# Fitting a nanobody to a stress-response A/B barrel protein

This site on a stress-response A/B barrel domain-containing protein poses a mixed chemical problem. Its helices and strands set greasy valine, leucine and proline side chains beside acidic and basic ones, so a binder must cover nonpolar surface without stranding polar groups away from water.

Target sequence: MAEEIKGIFIHHVYFWLAEPKNADHKQALIDGLKKLSSVSTIQRYHIGVPANTKRDVIDSSYSVSWILIFNNAADQDSYQVDPIHLQFVDECKHLWKRVQVYDSVDI

Starting nanobody (VHH): EVQLVESGGGLVQPGRSLTLSCAASGFPVSRLIMGWYRQAPGKQRELVAAIRRGATSYADSVKGRFTISRDNAKNSIYLQMNSLRPEDTALYYCAALEFGETVPTYWGQGTQVTVSS

A model of the two together, with the target as the first chain:
């Protein structure tokens, strides 16, 4: 029986690389995200790529998926100003051409 | 057009205080991550403090001495610098940071802070 995940704030980011076929750029983004995962307010994270699934409702055009779980919105705000996050943006921003963010909380 | 204008720099003695101001135009300061950076001669530019909504962060070297704040009505951010040290001598920049697409970081022209006896 599945357990509901509650009491969290989900910050989900999709990245489209500026050069999607450049394996070095993809690896650099993933390496940057691994460093970024050390921010202390992050409870859990996932770094992913599009699954090999095909349906009209599935958008698999992104390069990398980045999911963060925080305890609350304040912890997400703290992550945003964390020097580790700011350094990640400074070093890696040139790697992507598009970012899409979805933030969600419990019902 | 986005503009950031710093003010409040100057020459001060060690142990004294100084307040820097950054007036923004072209966007509300509440919308972006706002920060103070500094660059000493021969060194790389470094983050001093950042603010977004109710969250703040500080470089280790200034924690407990510096305070970043925001006044949305004046569309400005401030850096209160207490217990200044010679090592705080630098050109201080206001920055507005955009995470999303390829929008560049916005920088002010800088204001000089010199801490010397």
């Amino acid at each position: 029986m599945a357990e509901e995940i509650k009491g969290i704030f989900i910050h989900h980011v999709y990245f489209w690389l500026a050069e999607p076929k450049n394996a070095d750029h993809k690896q650099a983004l993933i390496d940057g995200l691994k460093k970024l995962s050390s921010v202390s307010t992050i409870q859990r994270y996932h770094i992913g790529v599009p699954a090999n699934t095909k349906r009209d409702v599935i958008d698999s055009s992104y390069s990398v998926s980045w999911i963060l779980i925080f305890n609350n919105a304040a912890d997400q705000d703290s992550y945003q100003v964390d020097p580790i996050h700011l350094q990640f943006v400074d070093e890696c921003k040139h790697l992507w051409k598009r970012v899409q963010v979805y933030d969600s909380v419990d019902i | 057009e986005v503009q950031l204008v710093e003010s409040g720099g100057g020459l001060v003695q060690p142990g004294r205080s100084l307040t820097l101001s950054c007036a923004a135009s072209g966007f509300p300061v509440s919308r972006l991550i706002m920060g103070w950076y500094r660059q000493a001669p021969g060194k790389q530019r470094e983050l001093v403090a950042a603010i977004r909504r109710g969250a703040t962060s500080y470089a280790d070297s200034v924690k407990g001495r510096f305070t970043i704040s925001r006044d949305n009505a004046k569309n400005s951010i401030y850096l209160q610098m207490n217990s200044l040290r010679p090592e705080d001598t630098a050109l201080y920049y206001c920055a507005a940071l955009e995470f999303g697409e390829t929008v560049p970081t916005y920088w002010g022209q800088g204001t000089q802070v010199t801490v010397s006896s």

All structures and outcomes here are computed predictions, with no laboratory measurement behind them. Residues are numbered sequentially along each chain, not by an antibody scheme. Each step makes one or more swaps in the baseline, the best binder so far, and is judged against it.

## Step 1: A55V

Problem: Does A55V weaken binding?

Solution: Yes, predicted binding falls sharply. Ala55, in the binder's CDR2 loop, rests against target Asp77, whereas the valine variant finds no reliable binding position. A branched side chain may fit poorly here. Alanine stays.

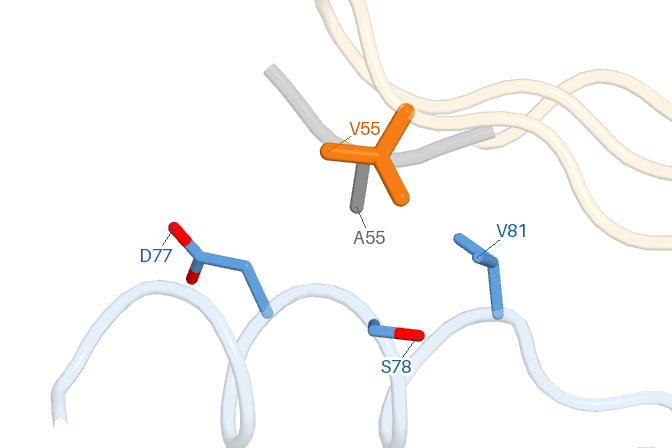
A55V near target Asp77, Ser78 and Val81, with the old side chain gray, the new one orange and target residues blue. Dashes in these pictures mark polar contacts in a single prediction; the discussion ignores those that don't recur across predictions.

## Step 2: S57I

Problem: Might the S57I variant be expected to bind more poorly?

Solution: Yes, much poorer binding is expected. CDR2's Ser57 touches target Val81 and hydrogen-bonds to its backbone. Isoleucine adds bulk and removes the hydroxyl, either of which could explain why the complex becomes uncertain. Serine stays.

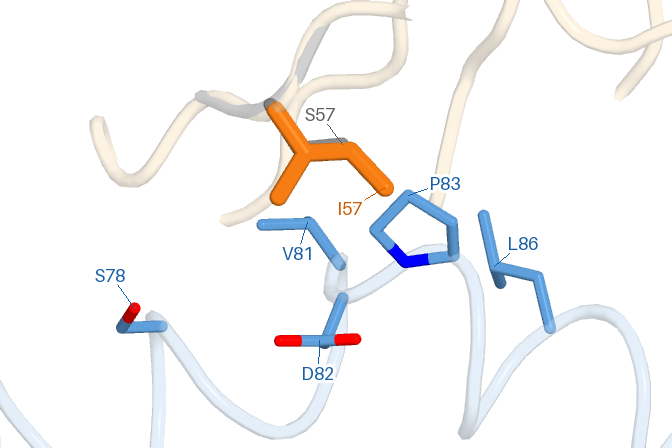
S57I laid onto the baseline pose, near target Val81, Asp82 and Pro83.

## Step 3: R53Y, F99Y and P104L

Problem: True or false: relative to the baseline, R53Y, F99Y and P104L would favor binding.

Solution: False; predicted binding is about the same. In CDR2, Tyr53 only grazes target Asp77, where arginine forms a salt bridge. In CDR3, Phe99 lies against target Val13, Phe15, Phe88, Val89, Trp96 and Val99, while Tyr99 meets His85 instead. Either residue at 104 just brushes target Lys93. New contacts from binder Glu101 to target Arg98 and Val99, and from binder Val103 to target Val89, may offset the losses. The baseline stands.

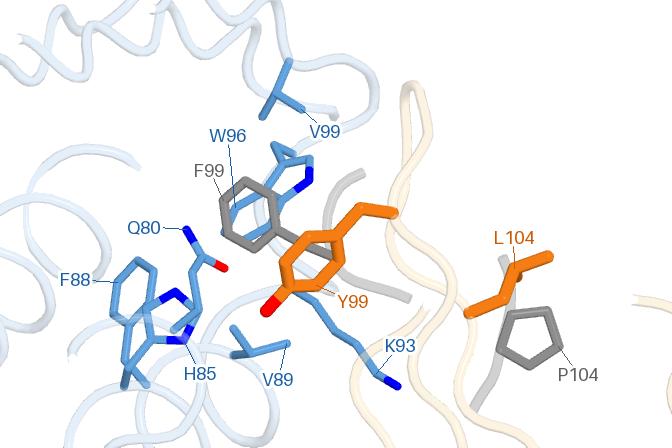
F99Y and P104L near target His85, Val89 and Lys93.

## Step 4: V103Q

Problem: Does V103Q impair binding to the target?

Solution: No; modelled binding is left largely intact. CDR3's Val103 makes a backbone hydrogen bond with target Lys93, while glutamine holds no lasting contact. Binder Phe99 gains packing against target His85, which may compensate. The swap is not kept.

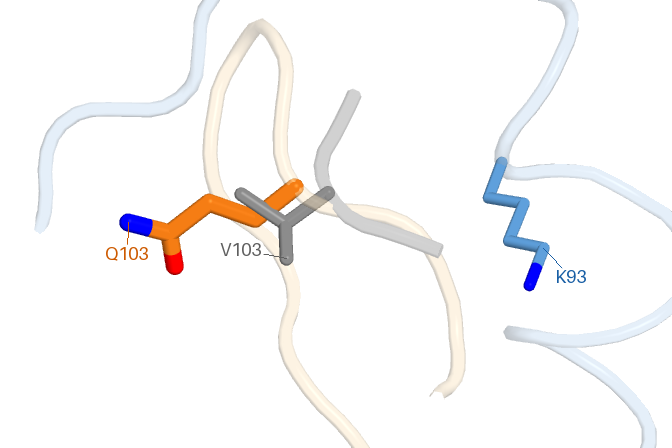
V103Q beside target Lys93.

## Step 5: S57M

Problem: Consider S57M. Does it raise, lower or preserve binding?

Solution: It greatly lowers predicted binding. Methionine cannot reproduce serine's hydrogen bond to the target's Val81 backbone, and no dependable complex emerges. Since methionine is unbranched, branching alone seems not to explain the isoleucine result. Serine stays.

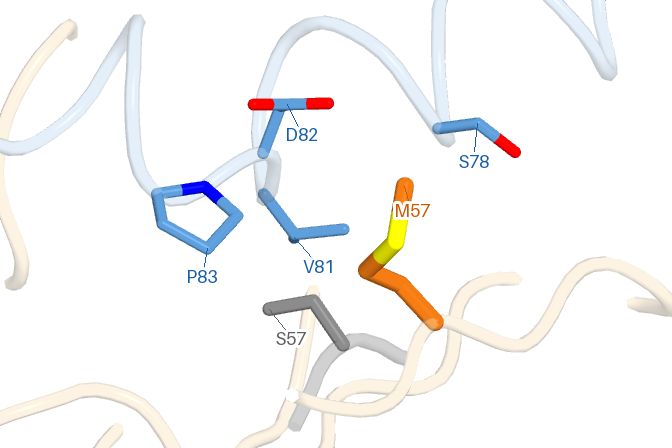
S57M near target Ser78, Val81 and Pro83.

## Step 6: I33L, R52S and A55V

Problem: Do I33L, R52S and A55V weaken binding?

Solution: Yes, severely, in the prediction. In the baseline, CDR1's Ile33 touches target Gln80 and Leu86, CDR2's Arg52 pairs with target Asp77 and leans on Gln80, and binder Ala55 also meets Asp77. The variant cannot be placed reliably and is dropped. A55V is damaging alone, so little can be learned about its companions.

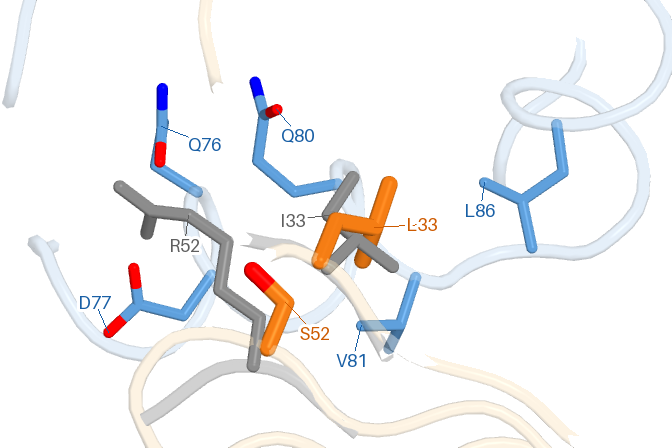
I33L and R52S laid onto the baseline pose, near target Asp77, Gln80 and Leu86.

## Step 7: A55S

Problem: Might the A55S variant be expected to bind more poorly?

Solution: Yes, far poorer binding is expected. Serine adds only a hydroxyl to the methyl that touches target Asp77, yet the binder's placement becomes uncertain. Polarity or loop shape may therefore matter as well as size. Alanine stays.

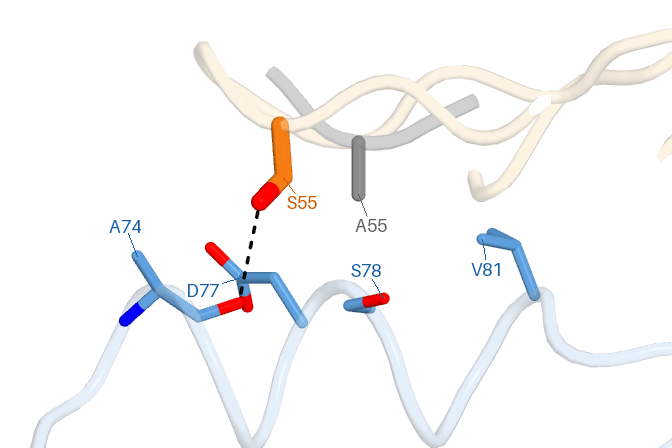
A55S near target Ala74, Asp77 and Ser78.

## Step 8: R52F

Problem: True or false: relative to the baseline, R52F would favor binding.

Solution: True, according to the prediction. Phenylalanine gives up arginine's salt bridge with target Asp77 but lies against both Asp77 and Gln80. An exposed salt bridge competes with water, so a ring covering these side chains may be worth more. The gain comes even though binder Phe99 loses touch with target Val13 and Phe15. R52F joins the baseline.

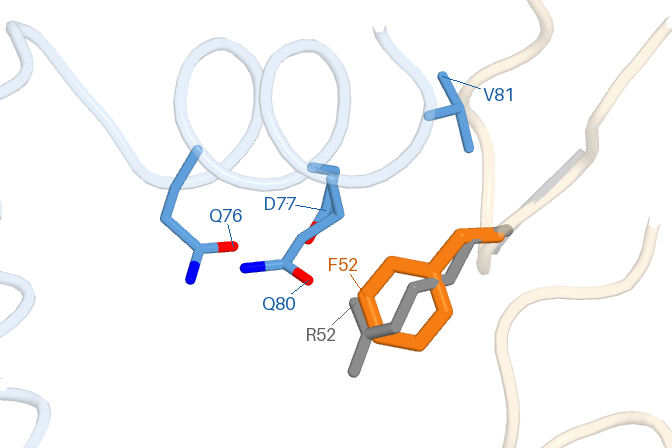
R52F near target Asp77, Gln80 and Val81.

## Step 9: S57L

Problem: Does S57L impair binding to the target?

Solution: Yes, computed binding is badly impaired. Serine's packing and hydrogen bond at target Val81 give way to an unsettled complex. As with isoleucine and methionine, a large greasy group seems unsuited to this spot beside the target backbone. Serine stays.

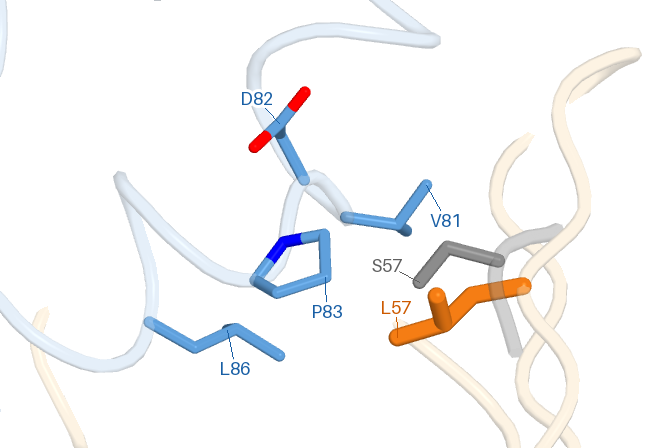
S57L near target Val81, Pro83 and Leu86.

## Step 10: A55M, F99W and E101Y

Problem: Consider A55M, F99W and E101Y. Do they raise, lower or preserve binding?

Solution: They lower predicted binding. Met55 adds target Ala74 to alanine's contacts with Asp77 and Ser78. Trp99 keeps target His85 and Val89 and also reaches Phe15, Trp96 and Val99. In the same CDR3 loop, Tyr101 loses glutamate's contact with target Arg98. Broader packing does not ensure improvement, though no single swap can be blamed. None is kept.

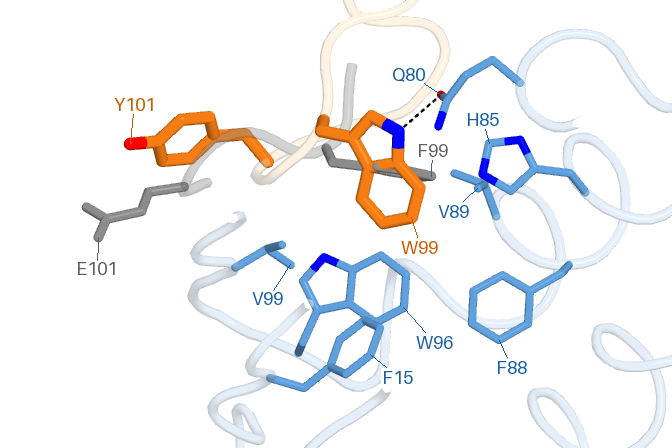
F99W and E101Y near target Phe15, His85, Val89 and Trp96.

## Step 11: A50S, L97H and P104I

Problem: Do A50S, L97H and P104I weaken binding?

Solution: No, they strengthen predicted binding. Where CDR2's Ala50 simply touches target Val81, Ser50 hydrogen-bonds to its backbone, and binder Ser57 gives up its own bond there. In CDR3, position 97 still just brushes target Leu86, and 104 loses its faint contact with target Lys93.

Nearby, binder Glu101 gains a backbone-to-backbone hydrogen bond with target Val99, while binder Thr102 and Val103 settle against target Lys97 and Val89, respectively. The benefit could come from either loop. All three swaps enter the baseline.

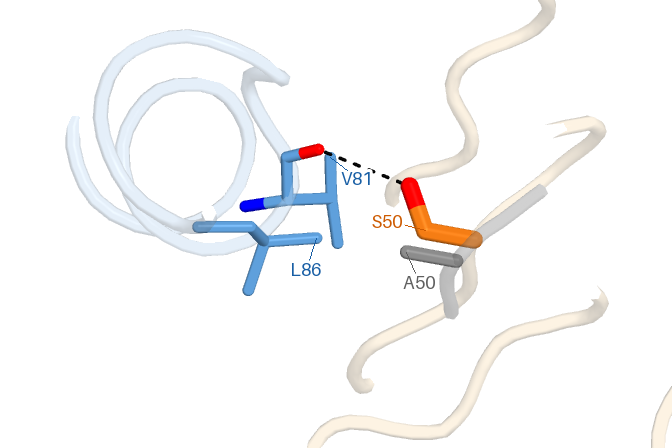
A50S near target Val81 and Leu86.

## Step 12: I51V, F52P and S57A

Problem: Might a variant with I51V, F52P and S57A be expected to bind more poorly?

Solution: Yes, much poorer binding is expected. Baseline Ile51 hardly reaches target Val81, but binder Ser57 rests on it and Phe52 covers target Asp77 and Gln80. The variant has no trustworthy placement. Proline removes the aromatic ring and may distort CDR2, although its effect is not isolated. The baseline stands.

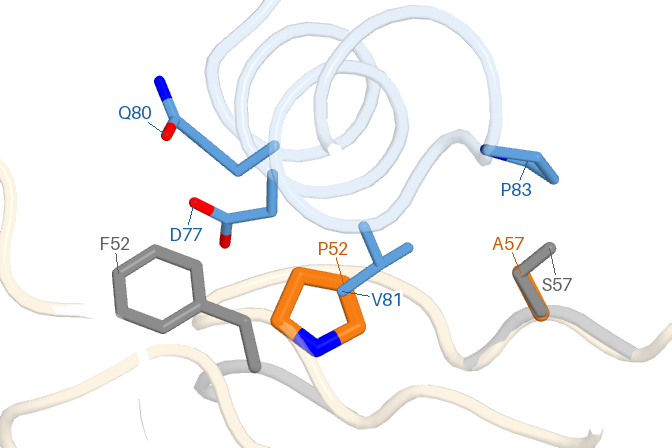
F52P and S57A laid onto the baseline pose, near target Asp77, Gln80 and Val81.

## Step 13: G54D

Problem: True or false: relative to the baseline, G54D would favor binding.

Solution: False; predicted binding is essentially unaffected. Neither glycine nor aspartate at this CDR2 position keeps contact with the target, which probably explains why the added charge is tolerated. Glycine stays.

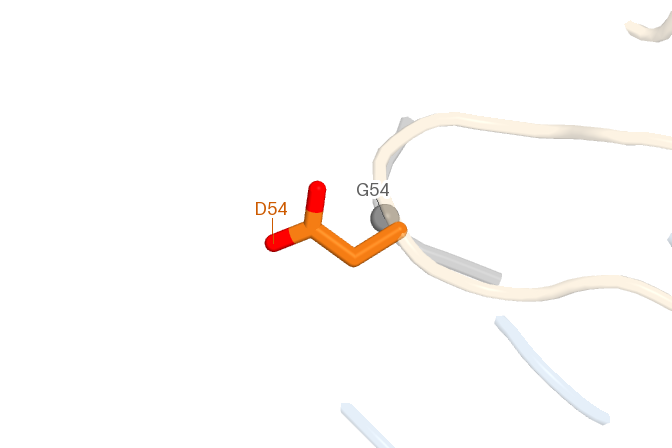
G54D, with no target residue close enough to draw.

## Step 14: S57Q

Problem: Does S57Q impair binding to the target?

Solution: Yes, modelled binding is impaired. Glutamine retains serine's contact with target Val81 and adds Pro83, while binder Ser50 gains packing against Val81. These contacts do not explain the decline, though a long polar side chain may be costly to confine here. Serine stays.

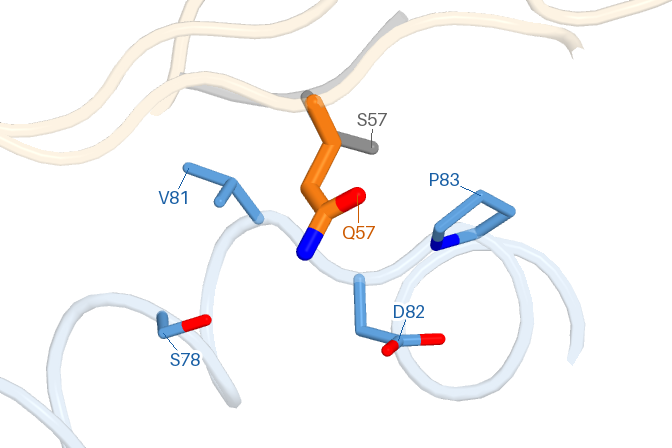
S57Q near target Val81, Asp82 and Pro83.

## Step 15: I33Y, E101Y and T105Y

Problem: Consider I33Y, E101Y and T105Y. Do they raise, lower or preserve binding?

Solution: They lower predicted binding steeply. In the baseline, Ile33 touches target Gln80, Glu101 forms a salt bridge with target Arg98 and a backbone bond with Val99, and CDR3's Thr105 hydrogen-bonds to target Lys93. With the tyrosines, no convincing complex forms. Crowding is plausible but cannot be traced to one position. All are dropped.

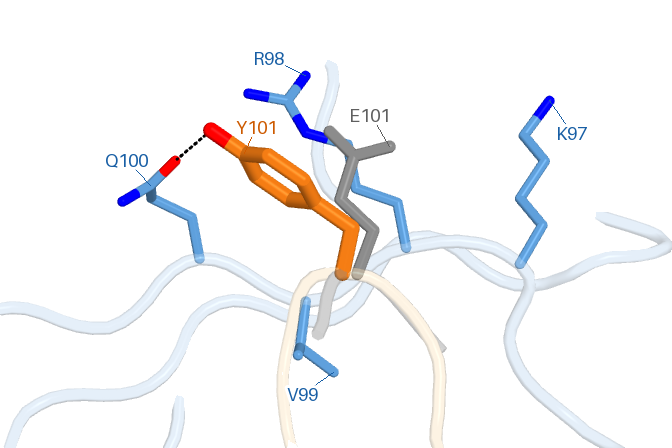
E101Y near target Lys97, Arg98 and Val99.

## Step 16: A55N

Problem: Does A55N weaken binding?

Solution: Yes, predicted binding is far weaker. Asparagine keeps alanine's contact with target Asp77 and adds Val81, but binder Arg53 stops packing against Asp77. The larger, polar group may disturb how CDR2 sits on the helix. Alanine stays.

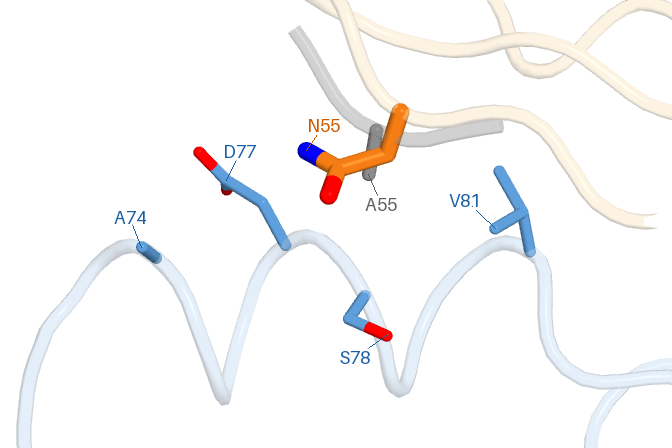
A55N near target Asp77, Ser78 and Val81.

## Step 17: F52R, S57G and E101T

Problem: Might a variant with F52R, S57G and E101T be expected to bind more poorly?

Solution: Yes, poorer binding is expected. Arg52 trades the ring's packing for a salt bridge with target Asp77, and Gly57 only skims target Val81 and Pro83. Thr101 keeps the backbone bond to target Val99 but loses Arg98. A new salt bridge from binder Arg45 to target Asp90 does not rescue the design. The result agrees with step 8, though any of these swaps may contribute. The baseline stands.

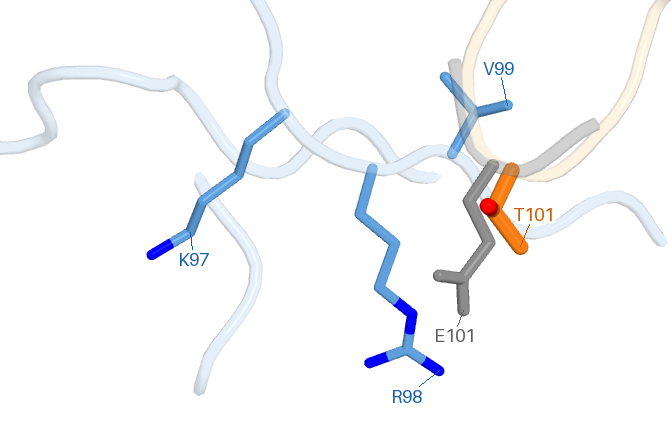
E101T near target Lys97, Arg98 and Val99.

## Step 18: E101F

Problem: True or false: relative to the baseline, E101F would favor binding.

Solution: False; computed binding stays about level. Phenylalanine loses the salt bridge with target Arg98 but preserves both the packing against it and the backbone bond to Val99. The charge pair thus appears dispensable when those contacts survive. Glutamate stays.

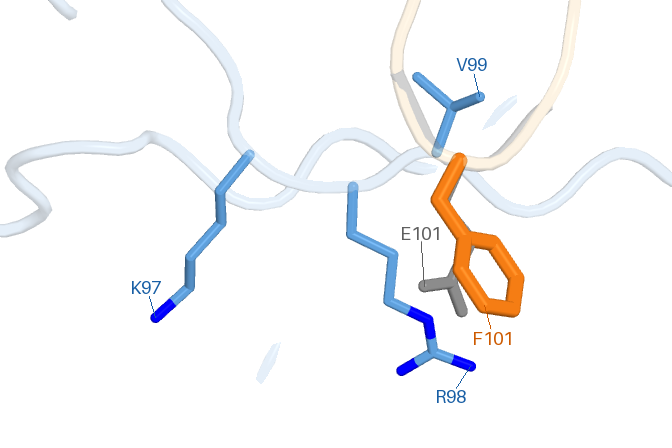
E101F near target Lys97, Arg98 and Val99.

## Step 19: T102I

Problem: Does T102I impair binding to the target?

Solution: No, it improves predicted binding. Threonine and isoleucine at this CDR3 position both rest on target Lys97, so the contacts alone do not explain the gain. Lysine carries its charge on a long hydrocarbon stem, which a nonpolar neighbor may match better. T102I is kept.

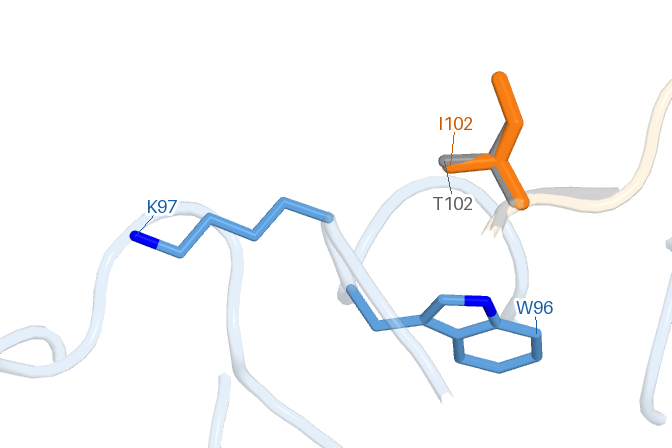
T102I near target Trp96 and Lys97.

## What this target wants from a binder

The best design carries A50S, R52F, L97H, T102I and P104I. It is predicted to bind far better than the starting nanobody, and its interface is modelled with confidence.

Final sequence: EVQLVESGGGLVQPGRSLTLSCAASGFPVSRLIMGWYRQAPGKQRELVASIFRGATSYADSVKGRFTISRDNAKNSIYLQMNSLRPEDTALYYCAAHEFGEIVITYWGQGTQVTVSS

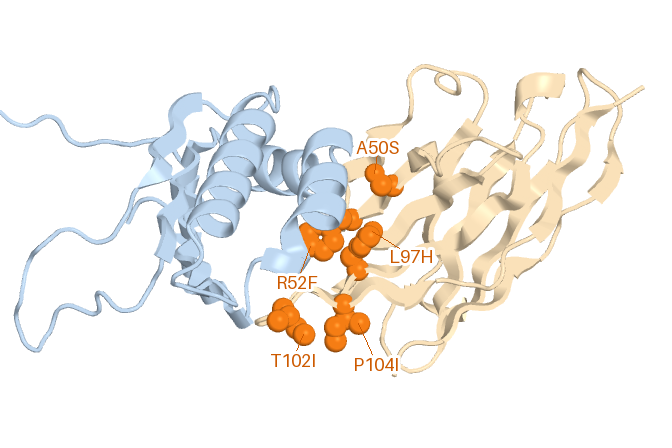
The final complex, with the target pale blue, the binder pale orange and side chains that differ from the start as orange spheres.

Against target Asp77, Gln80 and Val81, the predictions favor a closely fitted CDR2, with phenylalanine over arginine at 52, alanine at 55 and serine at 57. Binder Arg53 supplies a salt bridge to Asp77, and Ser50 offers a hydroxyl to the Val81 backbone, although its benefit is seen only alongside other swaps. Aliphatic side chains extend this patch, with binder Ile33 on target Gln80 and framework Leu47 on target Pro83 and Leu86.

In CDR3, the predictions favor nonpolar isoleucine at 102 against target Lys97. Binder Phe99 covers target His85 and Val89, binder Val103 meets target Val89 and Lys93, and binder Thr105 hydrogen-bonds to that lysine. Position 101 accepts glutamate or phenylalanine, both of which lie against target Arg98 and pair with the backbone of Val99.

The predictions argue most strongly against replacing binder Ala55, even with serine, and against large hydrophobic groups at 57. Every variant that alters either position fares worse, including some that touch more of the target.